The target is a nuclear transport factor 2 family protein.

Target sequence: MRHDTYQKIIENYIDAYNSFDIDRMLLDMHDDIKFENTSNGEINLTTNGIAELRNQAELARHLFRERKQTITGIKFNADQVEVKIDYYGILAVDFSDELKTGDVIELKGSSIFRFKDNKIIELKDIG

Starting minibinder: GPRRFRSKREKYEALLAFAEEVARELGDQVARYGPNRLIRLLLAAAIVAKEPGEPDGAFRALPEEDQEAVRAIAEYLREKKRERQ

Computed backbone of the complex, before any changes:
């Protein structure tokens, strides 16, 4: 069933993210993937195409000593899937005295996946 | 000790406050960037500051002017860390 396929792809993506496995994260993504991150109501990152997304994923994996997304809900709507996510991470880098190595990030958010030809063609992370 | 962030707003405010500090301290080296772009460069700079001179391919994929800004921010981060020790 199509939704079973979408769910399996998403679960693989989340597992790959948690394993710091960039190649697996990108395995089922369309070459023309559009990625968008919204934080505090504003878009703060947009990438177009698989090469830009790989560069961002490679950068992001170095920010954390530990990271984990946990799926807490899933909603299907045609070729879109909205996933509720609990985010956990421990920073591996220092920015300032107020945001530094060892600090814990625990946030709730969601991700919206859109599919084309059984590949993710749009991913929106909403934190 | 380690801080625990449970609010999206609290985390964003910490990043924004730091971006404003960097803009003040580095001036012309980063003056061309708006807040969202500068926060992006701060993330890259934090990684470069941790392991100077040997970042993975993601740093080298940035435009040359962004690489210059990232290096300047990374040196600032290293300087601040030395002052804390």

Every structure and change in binding described here is a computed prediction, not a measurement.

## Candidate 1

Problem: Does Ile47Val, in the binder's second helix, help?

Solution: It comes out ahead in the prediction and becomes the incumbent. Valine keeps isoleucine's contacts with the target's His62 and Leu63 but lets go of Leu59. A smaller side chain may sit more comfortably against this target helix.

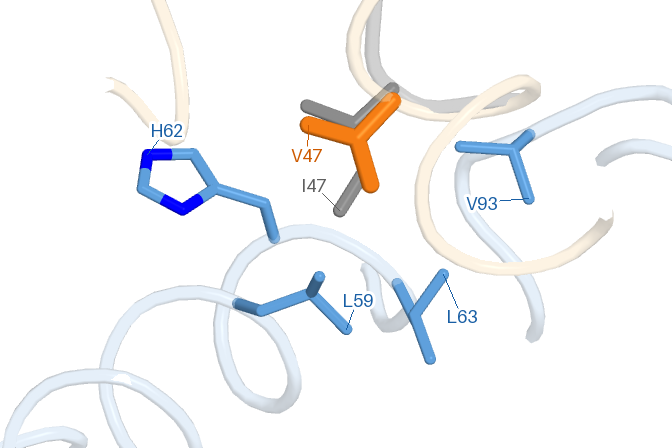
Ile47Val, with the old side chain in gray, the new in orange, and target residues Leu59, His62, Leu63 and Val93 in blue. Throughout, dashed lines are the polar contacts of just the one model drawn; the description keeps to bonds found in a majority of the models.

## Candidate 2

Problem: What does Glu54Ser do in a binder loop?

Solution: The predicted effect is neutral, so the incumbent stays. Neither side chain holds a steady contact with the target, which probably explains the tie.

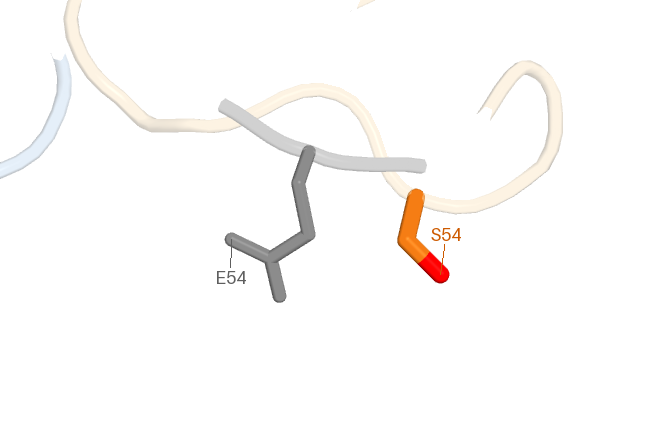
Glu54Ser, with the old binder overlaid on the new pose and no target residue close enough to draw.

## Candidate 3

Problem: How does Lys8Arg/Lys50Glu, in the first and second helices, fare?

Solution: It scores below the incumbent. Arg8 preserves lysine's contacts with the target's Leu107, Lys108 and Gly127. Glu50 still touches target Val93 but brings a negative charge near Asp94. Repulsion is plausible, though neither mutation is tested alone.

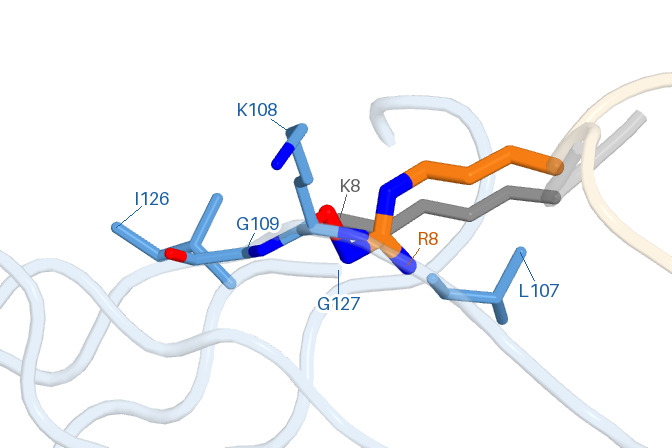
Lys8Arg beside target residues Leu107, Lys108 and Gly127.

## Candidate 4

Problem: What about Phe5Trp/Ala44Lys, in the opening loop and second helix?

Solution: The pair falls far behind in the prediction, with no reliable bound arrangement. Phe5 had rested against the target's Leu99, Asp103 and Ile105, while Ala44 only grazed target Leu59. Either larger replacement might crowd the interface.

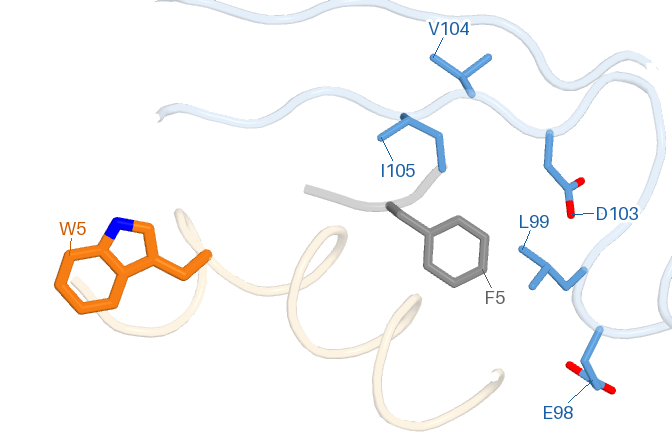
Phe5Trp overlaid on the earlier pose, near target residues Leu99, Asp103 and Ile105.

## Candidate 5

Problem: How does the first helix respond to Phe18Val?

Solution: The predicted effect is strongly positive, and the mutation is kept. Valine gives up the target's Ser96 but retains Phe95. The binder's Ala14 and Leu42 now reach target Leu99 and Phe95, respectively, suggesting that removing the ring lets the helices settle against this target loop.

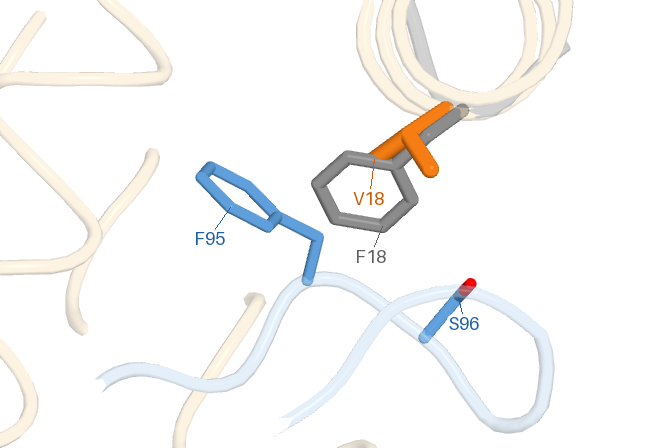
Phe18Val next to target residues Phe95 and Ser96.

## Candidate 6

Problem: Is Phe5Val/Val47Leu, in the opening loop and second helix, an improvement?

Solution: It comes out behind in the prediction. Val5 keeps the backbone hydrogen bonds to the target's Val104 and Glu106 but loses Leu99 and Asp103. Leu47 adds contacts with target Leu59 and Val93. Lost packing at one site or extra bulk at the other could be responsible.

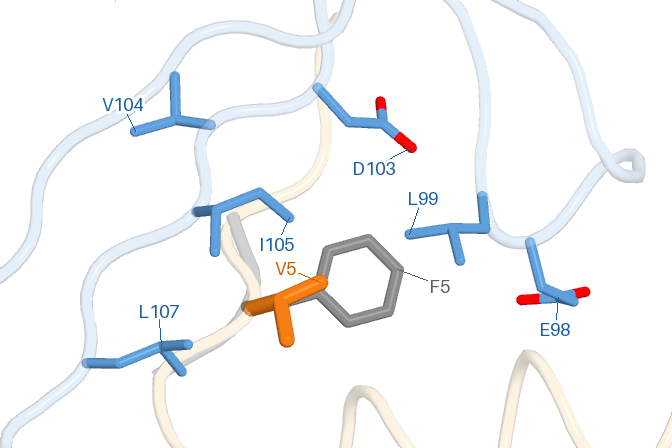
Phe5Val among target residues Leu99, Asp103, Val104 and Ile105.

## Candidate 7

Problem: What happens with Leu77Thr in the fourth helix?

Solution: This candidate scores below the incumbent. Leucine lies against the target's Phe95, whereas threonine only brushes Asp94. The binder's Leu42 also loses Phe95. A short, polar side chain seems a poor cover for that aromatic ring.

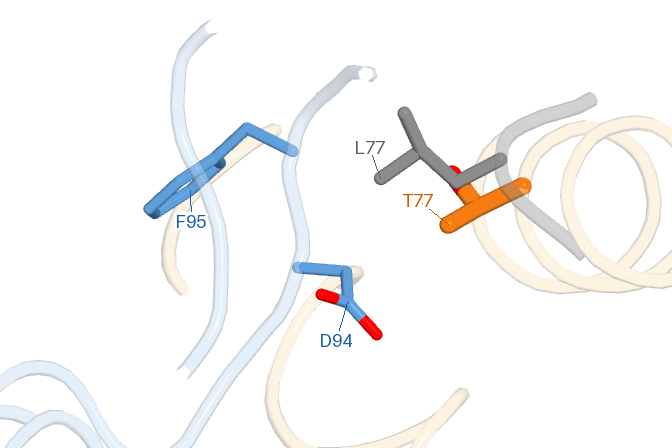
Leu77Thr near target residues Asp94 and Phe95.

## Candidate 8

Problem: Does Ala61Arg, in the third helix, change the picture?

Solution: It scores level with the incumbent and is not kept. Alanine hardly reaches the target's Asn55, while arginine hydrogen-bonds to it and forms a salt bridge with Glu58. The cost of shedding water and ordering a flexible side chain may cancel those gains.

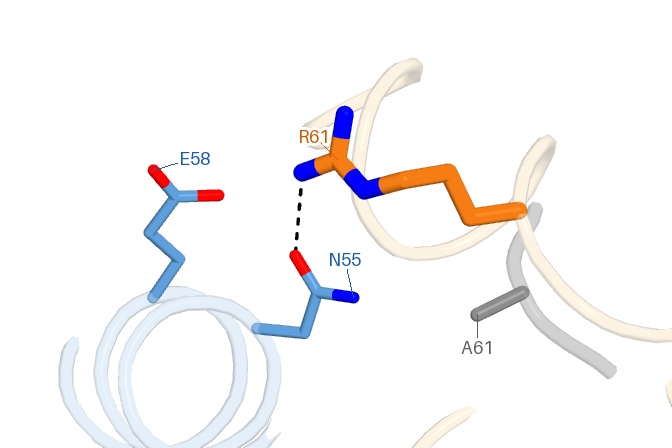
Ala61Arg with target residues Asn55 and Glu58.

## Candidate 9

Problem: Where does Ala14Arg/Ala58Lys, in the first and third helices, land?

Solution: Its predicted effect is strongly negative, and the binder cannot be placed with confidence. Ala14 had touched the target's Leu99, and Ala58 the target's Asn55 and Leu59. Long, charged side chains may fit poorly beside those leucines, but the blame cannot be divided.

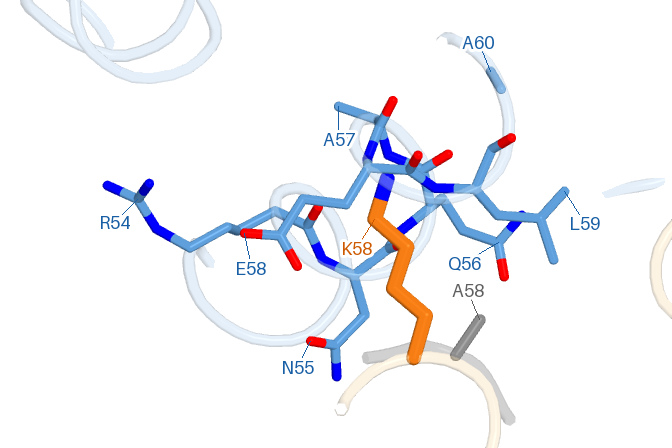
Ala58Lys overlaid on the earlier pose, near target residues Asn55, Glu58 and Leu59.

## Candidate 10

Problem: How does Tyr12Thr/Ala58Gln do in those same helices?

Solution: The prediction is essentially unchanged, and the incumbent stands. Position 12 trades contact with the target's Asn40 for a hydrogen bond to Ser39. Gln58 keeps target Asn55 and swaps Leu59 for Glu58. These exchanges may simply balance out.

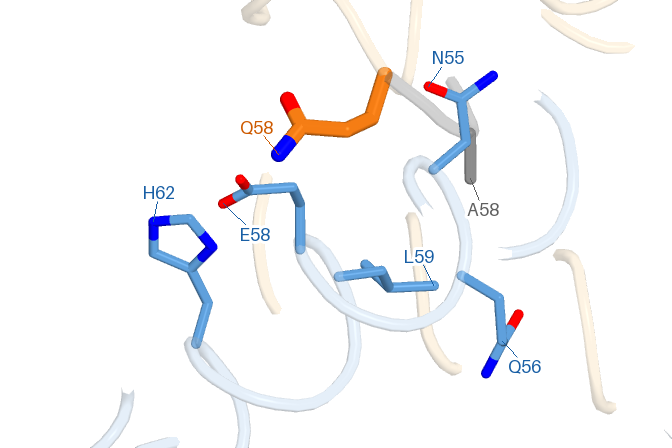
Ala58Gln beside target residues Asn55, Glu58 and Leu59.

## Candidate 11

Problem: What follows from Phe5Arg/Arg84His, at opposite ends of the binder's sequence?

Solution: The pair roughly ties in the prediction and is set aside. Arg5 loses phenylalanine's packing and backbone hydrogen bonds, instead touching the target's Val104 and forming a salt bridge with Glu106. His84 loses a salt bridge to target Asp97. New hydrogen bonds from the binder's Arg4 to the target backbone may help compensate.

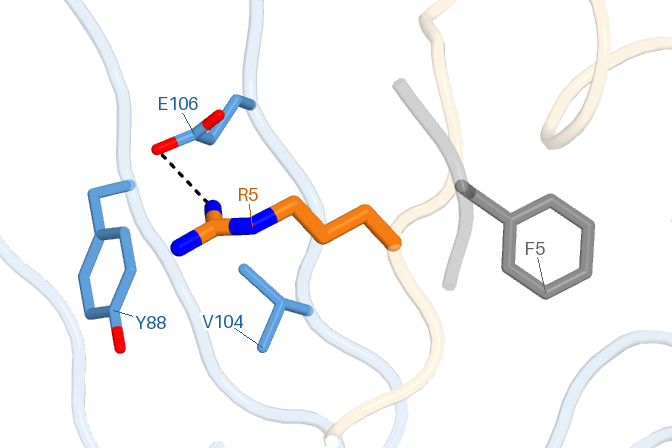
Phe5Arg near target residues Tyr88, Val104 and Glu106, with the old binder overlaid on the new pose.

## Candidate 12

Problem: What does Lys11Met/Asp56Leu do in the first helix and the loop after the second?

Solution: It scores above the incumbent and replaces it. Met11 keeps the target's Ile105 and adds Leu99. Leu56 reaches target Leu59, where aspartate had no lasting partner. Both put nonpolar side chains against nonpolar surface, a likely benefit, although neither can be credited alone.

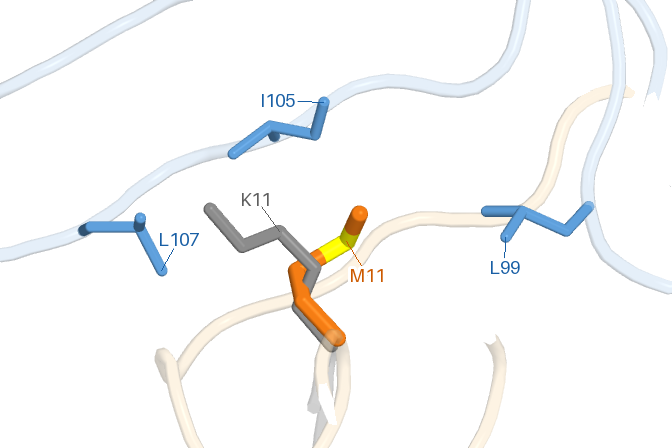
Lys11Met with target residues Leu99, Ile105 and Leu107.

## Candidate 13

Problem: How does Val47Met fare in the second helix?

Solution: It comes out far behind in the prediction. In the incumbent, valine touches the target's Leu59, His62 and Leu63. Methionine loses Leu59, and the binder's Glu54 loses target His62. As with isoleucine and possibly leucine, the site seems to prefer something more compact.

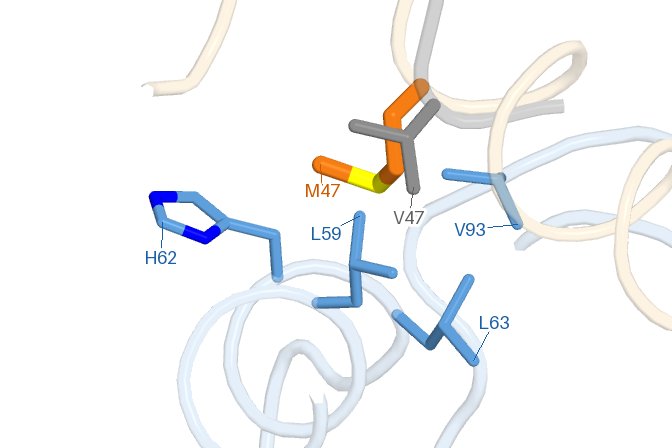
Val47Met against target residues Leu59, His62 and Leu63.

## Candidate 14

Problem: Does the first helix benefit from Val18Tyr?

Solution: The predicted effect is negative. Tyrosine keeps the target's Phe95, hydrogen-bonds to its backbone and reaches Ser96. However, the binder's Lys81 and Arg84 lose packing against target Asp94 and Ser96, so the ring may displace its neighbors.

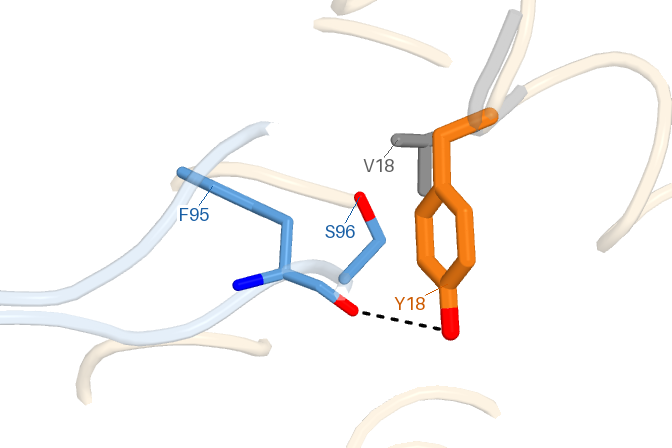
Val18Tyr beside target residues Phe95 and Ser96.

## Candidate 15

Problem: What about Val18Phe, which restores the starting residue?

Solution: It scores below the incumbent. Phenylalanine touches the target's Ser96 as well as Phe95, but the binder's Leu42, Lys81 and Arg84 each lose packing along that loop. Both aromatic replacements point to excess bulk.

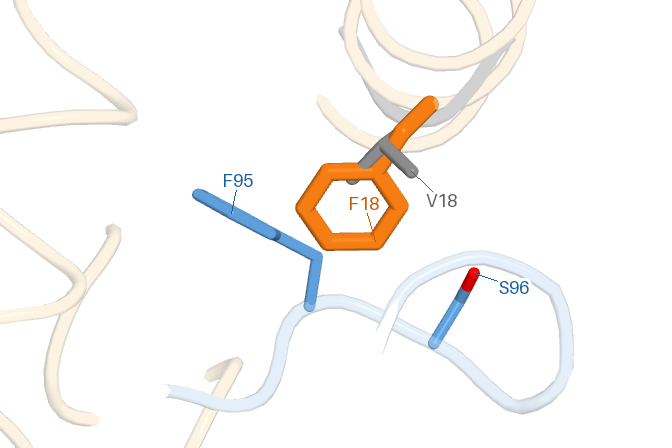
Val18Phe with target residues Phe95 and Ser96.

## Candidate 16

Problem: How does Leu42Phe/Lys81Tyr, in the second and fourth helices, compare?

Solution: The pair scores far below the incumbent. Phe42 still meets the target's Phe95, while Tyr81 trades a salt bridge with target Asp94 for contact with Ser96. The binder's Leu77 and Arg84 also lose packing. Crowding, the missing charge or both could explain the drop.

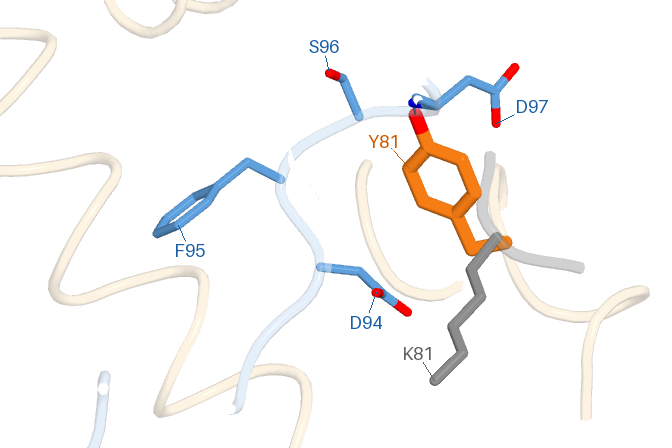
Lys81Tyr along target residues Asp94, Phe95, Ser96 and Asp97.

## What the target wants

The best design carries Lys11Met/Phe18Val/Ile47Val/Asp56Leu. It comes out far ahead of the start in the prediction, with a confidently modelled interface.

Final sequence: GPRRFRSKREMYEALLAVAEEVARELGDQVARYGPNRLIRLLLAAAVVAKEPGEPLGAFRALPEEDQEAVRAIAEYLREKKRERQ

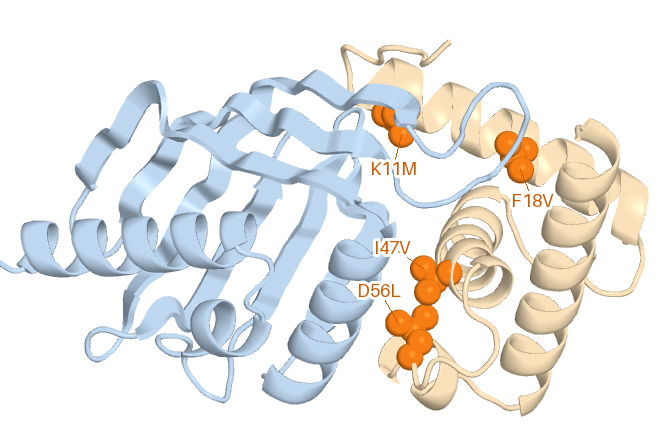
The final complex, with the target pale blue, the binder pale orange and the mutated side chains as orange spheres.

The predictions favor a close, nonpolar fit around the target's Phe95, supplied by the binder's Leu15, Val18, Leu42, Leu43, Ala46 and Leu77. Single mutations give the clearest lessons: valine over an aromatic ring at 18, leucine over threonine at 77, and valine over isoleucine or methionine at 47, facing target His62 and Leu63. The binder's Met11 and Leu56 are favored as a pair, extending nonpolar contact to target Leu99 and Leu59.

Around this core, the best design pairs its opening loop with the backbone of target Val104 and Glu106, and sets its positive Lys81 and Arg84 opposite target Asp94 and Asp97. Added polar contacts, as at binder position 61, bring no automatic gain.

Above all, the predictions favor avoiding bulk at binder positions 18 and 47. More tentatively, since the evidence comes from paired mutations, they discourage a negative charge near target Asp94, aromatic rings at binder positions 42 and 81, and long, charged replacements for the binder's Ala14, Ala44 and Ala58.